Engineer: The target is an ABM domain-containing protein from Chloroflexota, possibly one domain of it. The site is largely a helical surface and its neighbouring loops, plus a few strand residues.

Target sequence: MAIRLIVHLQALPGKQEEMVDAYRKRVKEVRSEPGCIDFRAFQDIENPDQIVLIEGWESQESLTVHGSVPKDPSATDPQSLRTAVGHERYEYE

Starting minibinder: GKKKISEEELKKKIEELKKEAKELAKEKGYKNVTVRVYVLDRPKKNKRYIFFAFKDKDTGEVVLIVLYKFDDINNLDDSEVTVFTPGDYYDSQ

Analyst: All structures here, and all verdicts on binding, come from computation rather than measurement. The binder lays its sheet across the target's Pro34 and the stretch from Glu61 to Pro70, while its tail reaches toward the target's Val7, Tyr23 and Arg82.

Engineer: The first candidate combines R36H, Y38W and R42N. On the binder's first strand, Arg36 pairs with target Glu61, Tyr38 touches target Pro34, Glu61 and Val65, and Arg42 engages target Glu29, Ser32 and Glu33. What happens?

Analyst: It is predicted to diminish binding sharply, and no reliable pose emerges. Removing positive charges beside glutamates may hurt, as may tryptophan's bulk, but the effects cannot be separated.

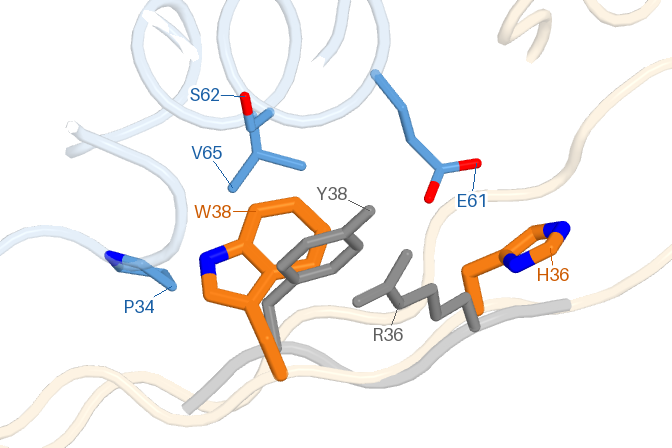
Y38W and R36H overlaid on the parent pose near target Pro34, Glu61 and Val65, with old side chains gray, new ones orange and target residues blue. Throughout, dashed lines are the polar contacts of just the one model drawn; the discussion ignores those that don't recur across predictions.

Engineer: What about Y38K, R42Q and F51L? Binder Tyr38 and Arg42 sit as before, and Phe51, on the second strand, covers target Val65, Ser68 and Val69.

Analyst: This candidate is far inferior by the score and cannot be placed with confidence. Losing both aromatic rings plausibly strips cover from target Val65.

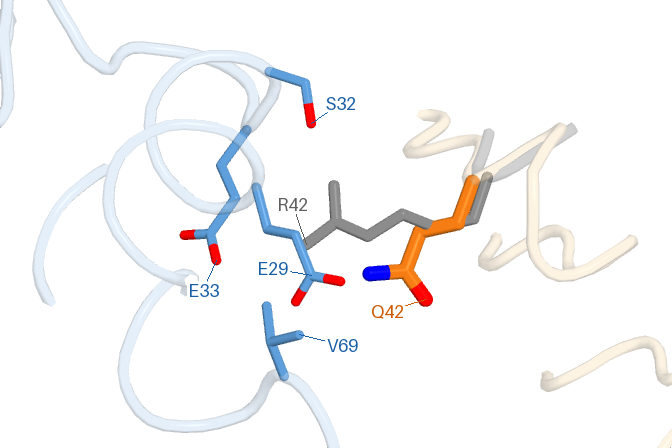
R42Q overlaid on the parent pose near target Glu29, Ser32 and Glu33.

Engineer: And K45N, Y49N and Y89F? The binder's loop residue Lys45 pairs with target Glu29 and Asp72, its second-strand Tyr49 rests on target Pro70, and its tail Tyr89 grazes target Gly67.

Analyst: Predicted binding diminishes greatly, again without a dependable pose. Asparagine supplies neither lysine's charge nor a ring to lay against proline, and either loss could matter.

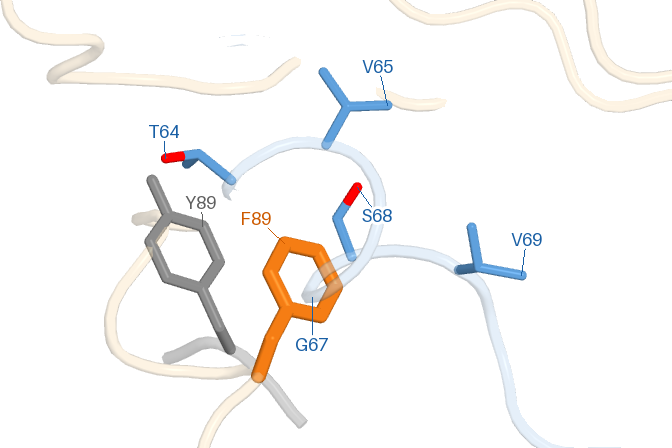
Y89F overlaid on the parent pose near target Gly67 and Ser68.

Engineer: Suppose Y89L alone replaces that tyrosine skimming target Gly67.

Analyst: The score is about level, so the parent sequence stays. Leucine settles against target Gly67 and Ser68, suggesting that this position needs no ring.

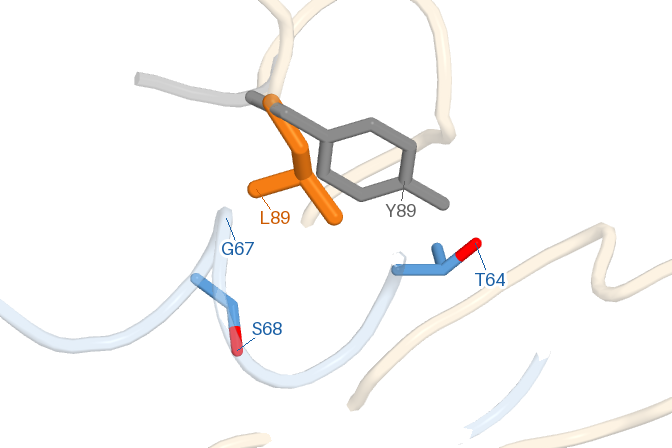
Y89L beside target Thr64, Gly67 and Ser68.

Engineer: How do K45R, Y90L and D91G fare? Binder Lys45 has its salt bridges, Tyr90 has no stable partner, and Asp91 hydrogen-bonds to target Gln79 through its backbone.

Analyst: Predicted binding is essentially unchanged, and none is kept. Arginine preserves the bridges to target Glu29 and Asp72, glycine retains the backbone bond, and leucine meets target His87. Conserving the existing interactions probably explains the tie.

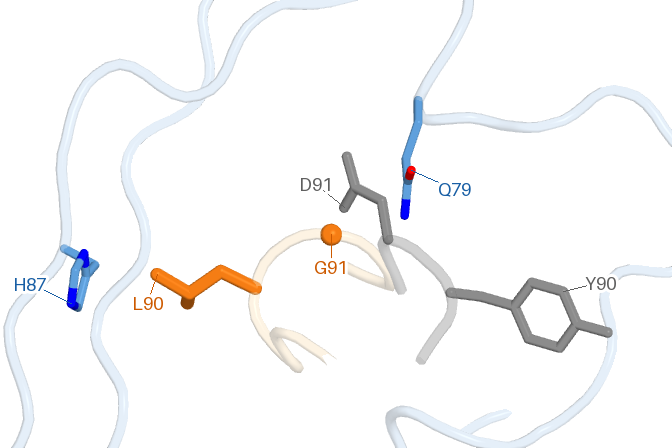
Y90L and D91G near target Gln79 and His87, with the parent overlaid on the new pose.

Engineer: What does Y49V do to the binder position resting on target Pro70?

Analyst: By itself it is predicted to diminish binding severely, leaving no trustworthy pose. Aromatic faces stack well on proline, and valine is probably too short to substitute.

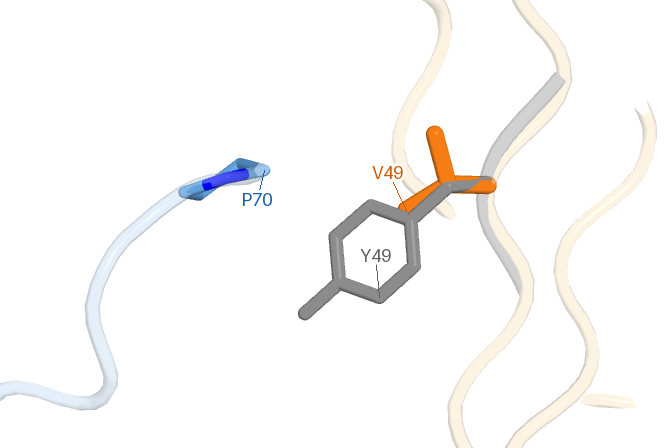
Y49V overlaid on the parent pose beside target Pro70.

Engineer: Consider S92N in the tail. The serine touches and hydrogen-bonds to target His66, and its backbone also bonds to target Arg26.

Analyst: That is predicted to boost binding, and this candidate becomes the parent sequence. Asparagine's side chain bonds to the backbone of target His66 and Val69, while its own backbone holds Arg26 and His66 and adds Gln79. Nearby, binder Tyr90 gains target Leu5 and Val7, and binder Asp91 gains target Lys71. An amide can both donate and accept hydrogen bonds, which likely helps anchor the tail.

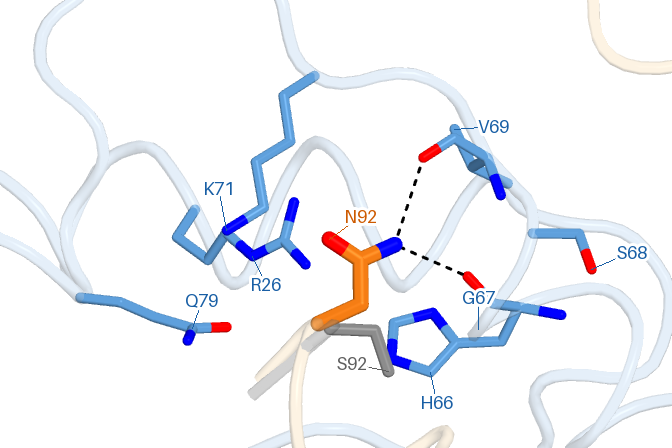
S92N among target Arg26, His66, Val69 and Gln79.

Engineer: On that background, what of Y38F, K45Q and L67R? Binder Tyr38 lies on target Pro34, Ser62 and Val65 and bonds to Glu61. Binder Lys45 bridges target Glu29 and Asp72, and third-strand Leu67 touches target Pro70.

Analyst: The candidate is superior by the score, and all three substitutions pass into the parent sequence. Phenylalanine gives up the hydrogen bond but packs against all four target residues. Glutamine only brushes target Asp72 and Pro73, and arginine bonds to the backbone of target Ser68. Binder Arg36 also gains target Glu58 and Ser59. The sheet may seat better, though no one substitution can claim the credit.

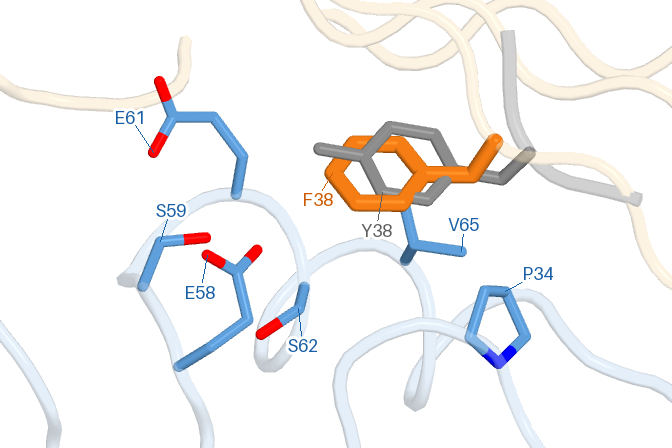
Y38F beside target Pro34, Glu61, Ser62 and Val65.

Engineer: Take F38Y, L40K and F84Q. Binder Phe38 fills that patch, its strand neighbour Leu40 covers target Pro34 and Val69, and fourth-strand Phe84 lies on target Ser68.

Analyst: Together they are far inferior by the score. Tyrosine regains its bond to target Glu61 and lysine finds target Glu29 and Ser32, but glutamine scarcely reaches Ser68. The new polar contacts apparently fail to repay the lost nonpolar packing.

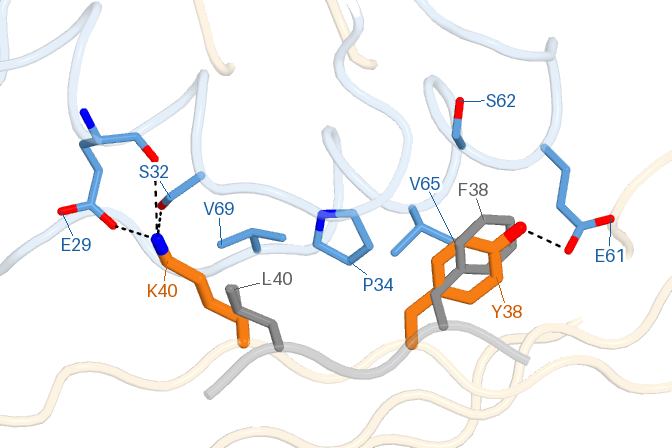
F38Y and L40K near target Glu29, Pro34, Glu61 and Val69.

Engineer: What follows from Q45P, F51V and D91E? Binder Gln45 is marginal and Phe51 spans target Val65, Ser68 and Val69. Binder Asp91 now contacts target Lys71 and Gln79 and pairs with Arg82.

Analyst: A steep drop in predicted binding. Proline meets target Pro73, but valine keeps only Val65, and glutamate loses the Arg82 bridge. Binder Arg42 also ends up near the like-charged target Arg26. Any of these could contribute.

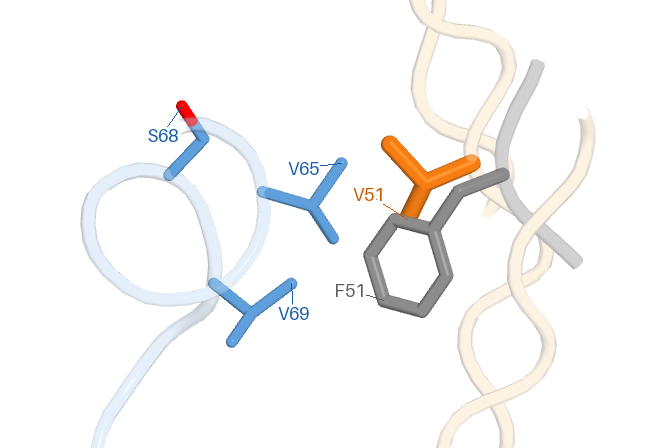
F51V beside target Val65, Ser68 and Val69.

Engineer: How about Y49W, F51Y and Q93L? The binder's rings cover target Pro70 and the Val65 patch, while its terminal Gln93 touches target Val7 and makes backbone bonds to Tyr23 and Arg82.

Analyst: This one is inferior by the score. Tryptophan still lies on target Pro70, but tyrosine retains only Val65, and leucine touches Val7 and His87 without those backbone bonds. The added hydroxyl may fit poorly, or the tail may lose its anchorage.

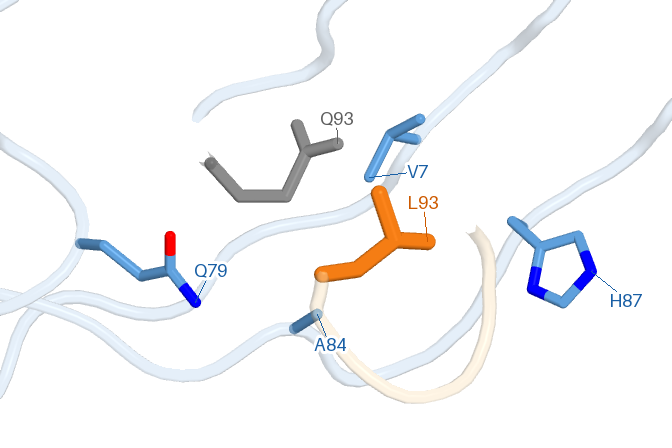
Q93L near target Val7 and His87, with the parent overlaid on the new pose.

Engineer: And F38Y, F51I and F84H, changing the binder phenylalanines on target Pro34, Val65 and Ser68?

Analyst: They are predicted to diminish binding heavily. Tyrosine bonds to target Glu61 and histidine to Ser68, yet isoleucine holds only Val65. Tyrosine served at 38 in earlier parents, so I suspect the other two more.

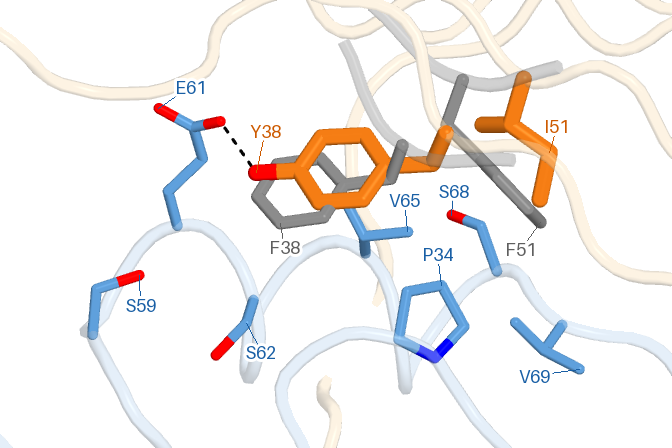
F38Y and F51I near target Pro34, Glu61, Val65 and Val69.

Engineer: Another candidate has F38S, A53E and I65N. Beside binder Phe38, second-strand Ala53 touches target Glu61, and third-strand Ile65 touches target Thr64 and Val65.

Analyst: By the score it is much inferior. Serine keeps only target Pro34, glutamate presses against Glu61 and Val65, and asparagine bonds to Ser68. Lost nonpolar cover and adjacent negative charges are both likely costs.

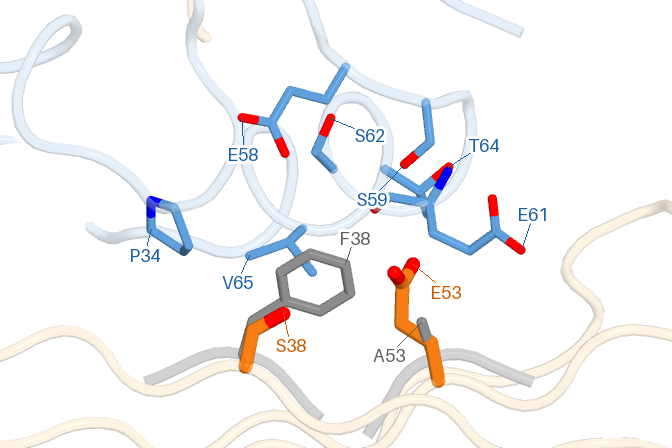
F38S and A53E near target Pro34, Glu61 and Val65.

Engineer: What about R36K alone? That arginine pairs with target Glu58, bonds to Ser59 and leans on Glu61.

Analyst: Predicted binding holds steady, and arginine stays. Lysine forms a salt bridge with target Glu61 instead, so either positive side chain seems to suit this acidic edge.

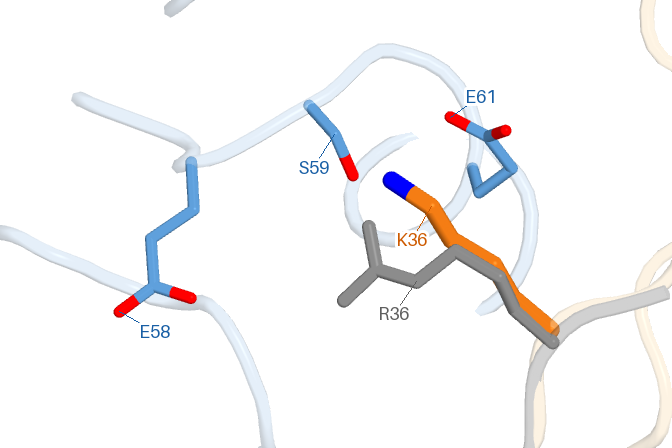
R36K beside target Glu58, Ser59 and Glu61.

Engineer: Then F38N, A53L and D91S? Binder Phe38 and Ala53 share target Glu61, and Asp91 holds target Lys71, Gln79 and Arg82.

Analyst: The combination is predicted to diminish binding greatly. Asparagine touches target Pro34 and Val65 and bonds to Glu61, leucine reaches Glu61 and Val65, and serine only skims Lys71 and Gln79. Losing the ring or the tail's salt bridge could be responsible.

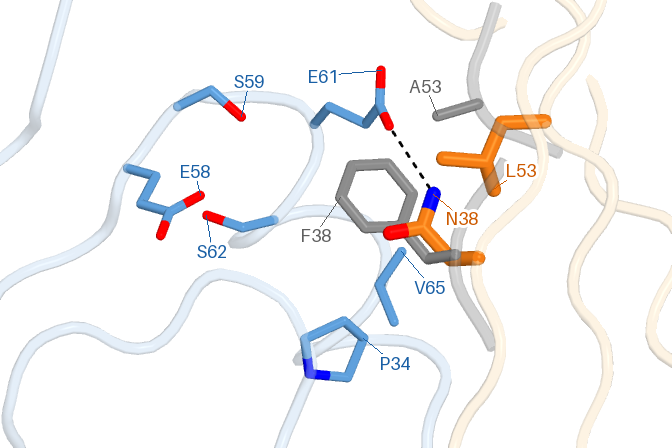
F38N and A53L near target Pro34, Glu61 and Val65.

Engineer: What if F51L alone replaces the ring over target Val65, Ser68 and Val69?

Analyst: It is far inferior by the score. Leucine hardly reaches Val65 and Ser68, and loses Val69. Valine, isoleucine and tyrosine also covered less of this patch, so phenylalanine's particular shape appears to matter beyond being hydrophobic.

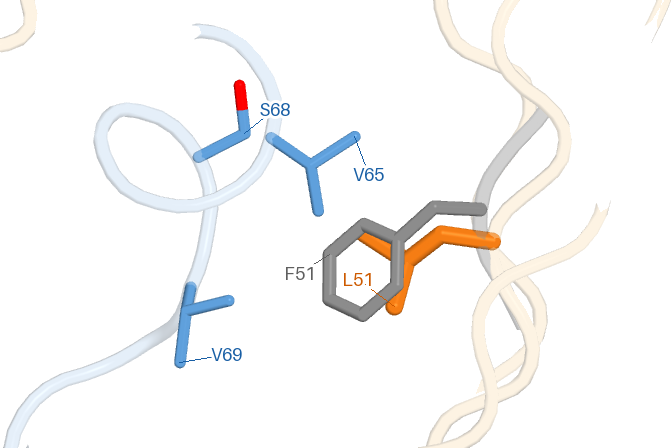
F51L beside target Val65, Ser68 and Val69.

Engineer: And Y89F alone, with the tyrosine now lying on target Thr64 and Gly67?

Analyst: The score is much the same, and tyrosine remains. Phenylalanine keeps those contacts and adds target Ser68. As with leucine earlier, the hydroxyl seems dispensable.

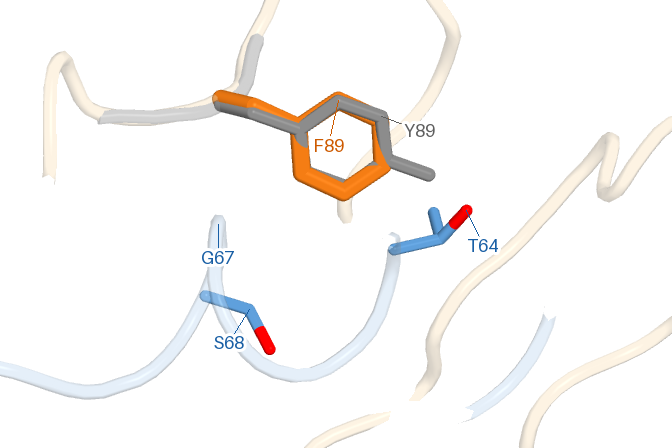
Y89F beside target Thr64, Gly67 and Ser68.

Engineer: How does R42L fare? The arginine hydrogen-bonds to target Ser32 and the backbone of Glu29.

Analyst: It is predicted to diminish binding. Leucine merely grazes Ser32 and cannot make either bond. This spot probably calls for a long hydrogen-bond donor.

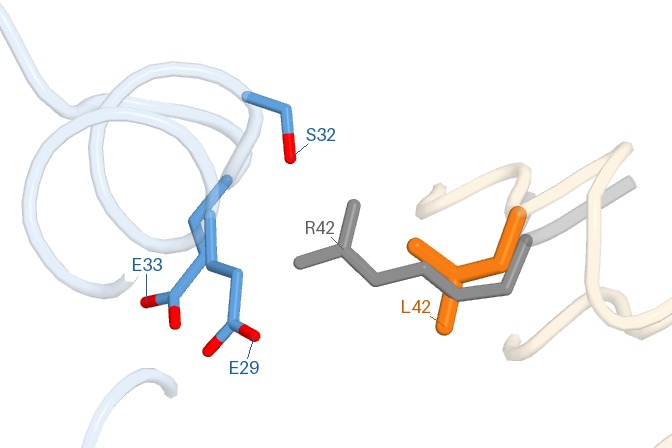
R42L near target Glu29, Ser32 and Glu33.

Engineer: What about R42S, F84Q and Y90H? Binder Arg42 makes those bonds and Phe84 rests on target Ser68. Binder Tyr90 now lies along target Ser68, Val69 and Pro70, with a backbone bond to Gly67.

Analyst: Predicted binding diminishes sharply. Serine has no lasting partner, glutamine barely meets target Ser68, and histidine sits against target His87 instead. Weakening several anchors at once is the likely cause.

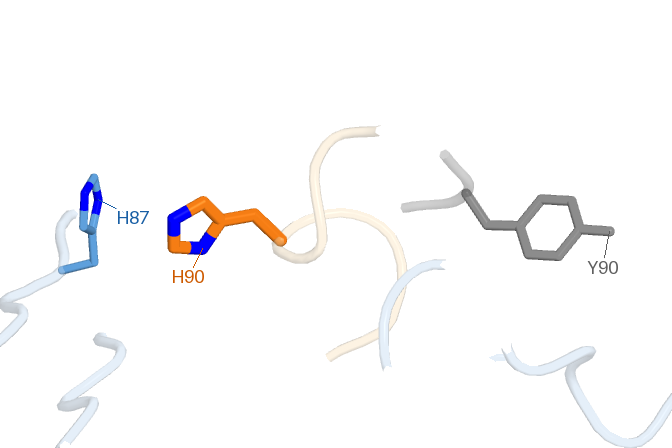
Y90H near target His87, with the parent overlaid on the new pose.

Engineer: Which design comes out best overall?

Analyst: The one carrying S92N, Y38F, K45Q and L67R. It is far superior to the start by the score, with a confidently predicted interface.

Final sequence: GKKKISEEELKKKIEELKKEAKELAKEKGYKNVTVRVFVLDRPKQNKRYIFFAFKDKDTGEVVLIVRYKFDDINNLDDSEVTVFTPGDYYDNQ

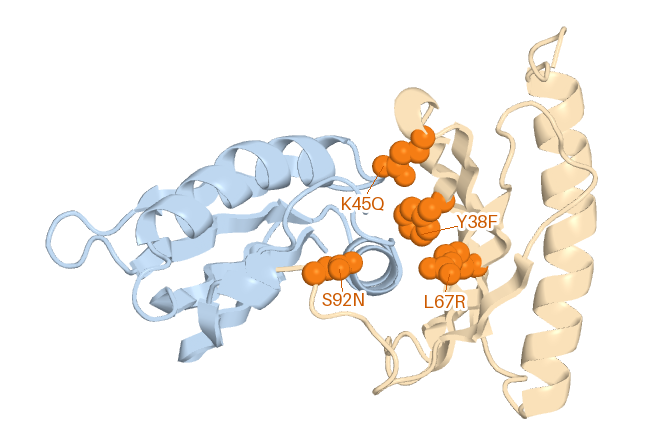
The final complex, with the target pale blue, the binder pale orange and side chains that differ from the start as orange spheres.

Engineer: What does this target want from a binder?

Analyst: The predictions favor phenylalanine at binder position 51 over target Val65, Ser68 and Val69, and an aromatic ring at 49 on target Pro70. They favor arginine at 42, bonding to target Glu29 and Ser32, and asparagine at 92, gripping the backbone of target His66 and Val69. Single substitutions support each of these choices.

Evidence from combined substitutions is less certain, but it points to phenylalanine at 38, leucine at 40, a small residue at 53, and nonpolar packing at 65 and 84. It also supports keeping the tail's Asp91 and Gln93 near target Arg82, although a candidate with glycine at 91 held level on the starting design. Position 36 accepts arginine or lysine, and 89 tolerates tyrosine, phenylalanine or leucine. The predictions argue against shrinking the central rings, trading nonpolar packing for polar contacts, or placing an acid beside target Glu61.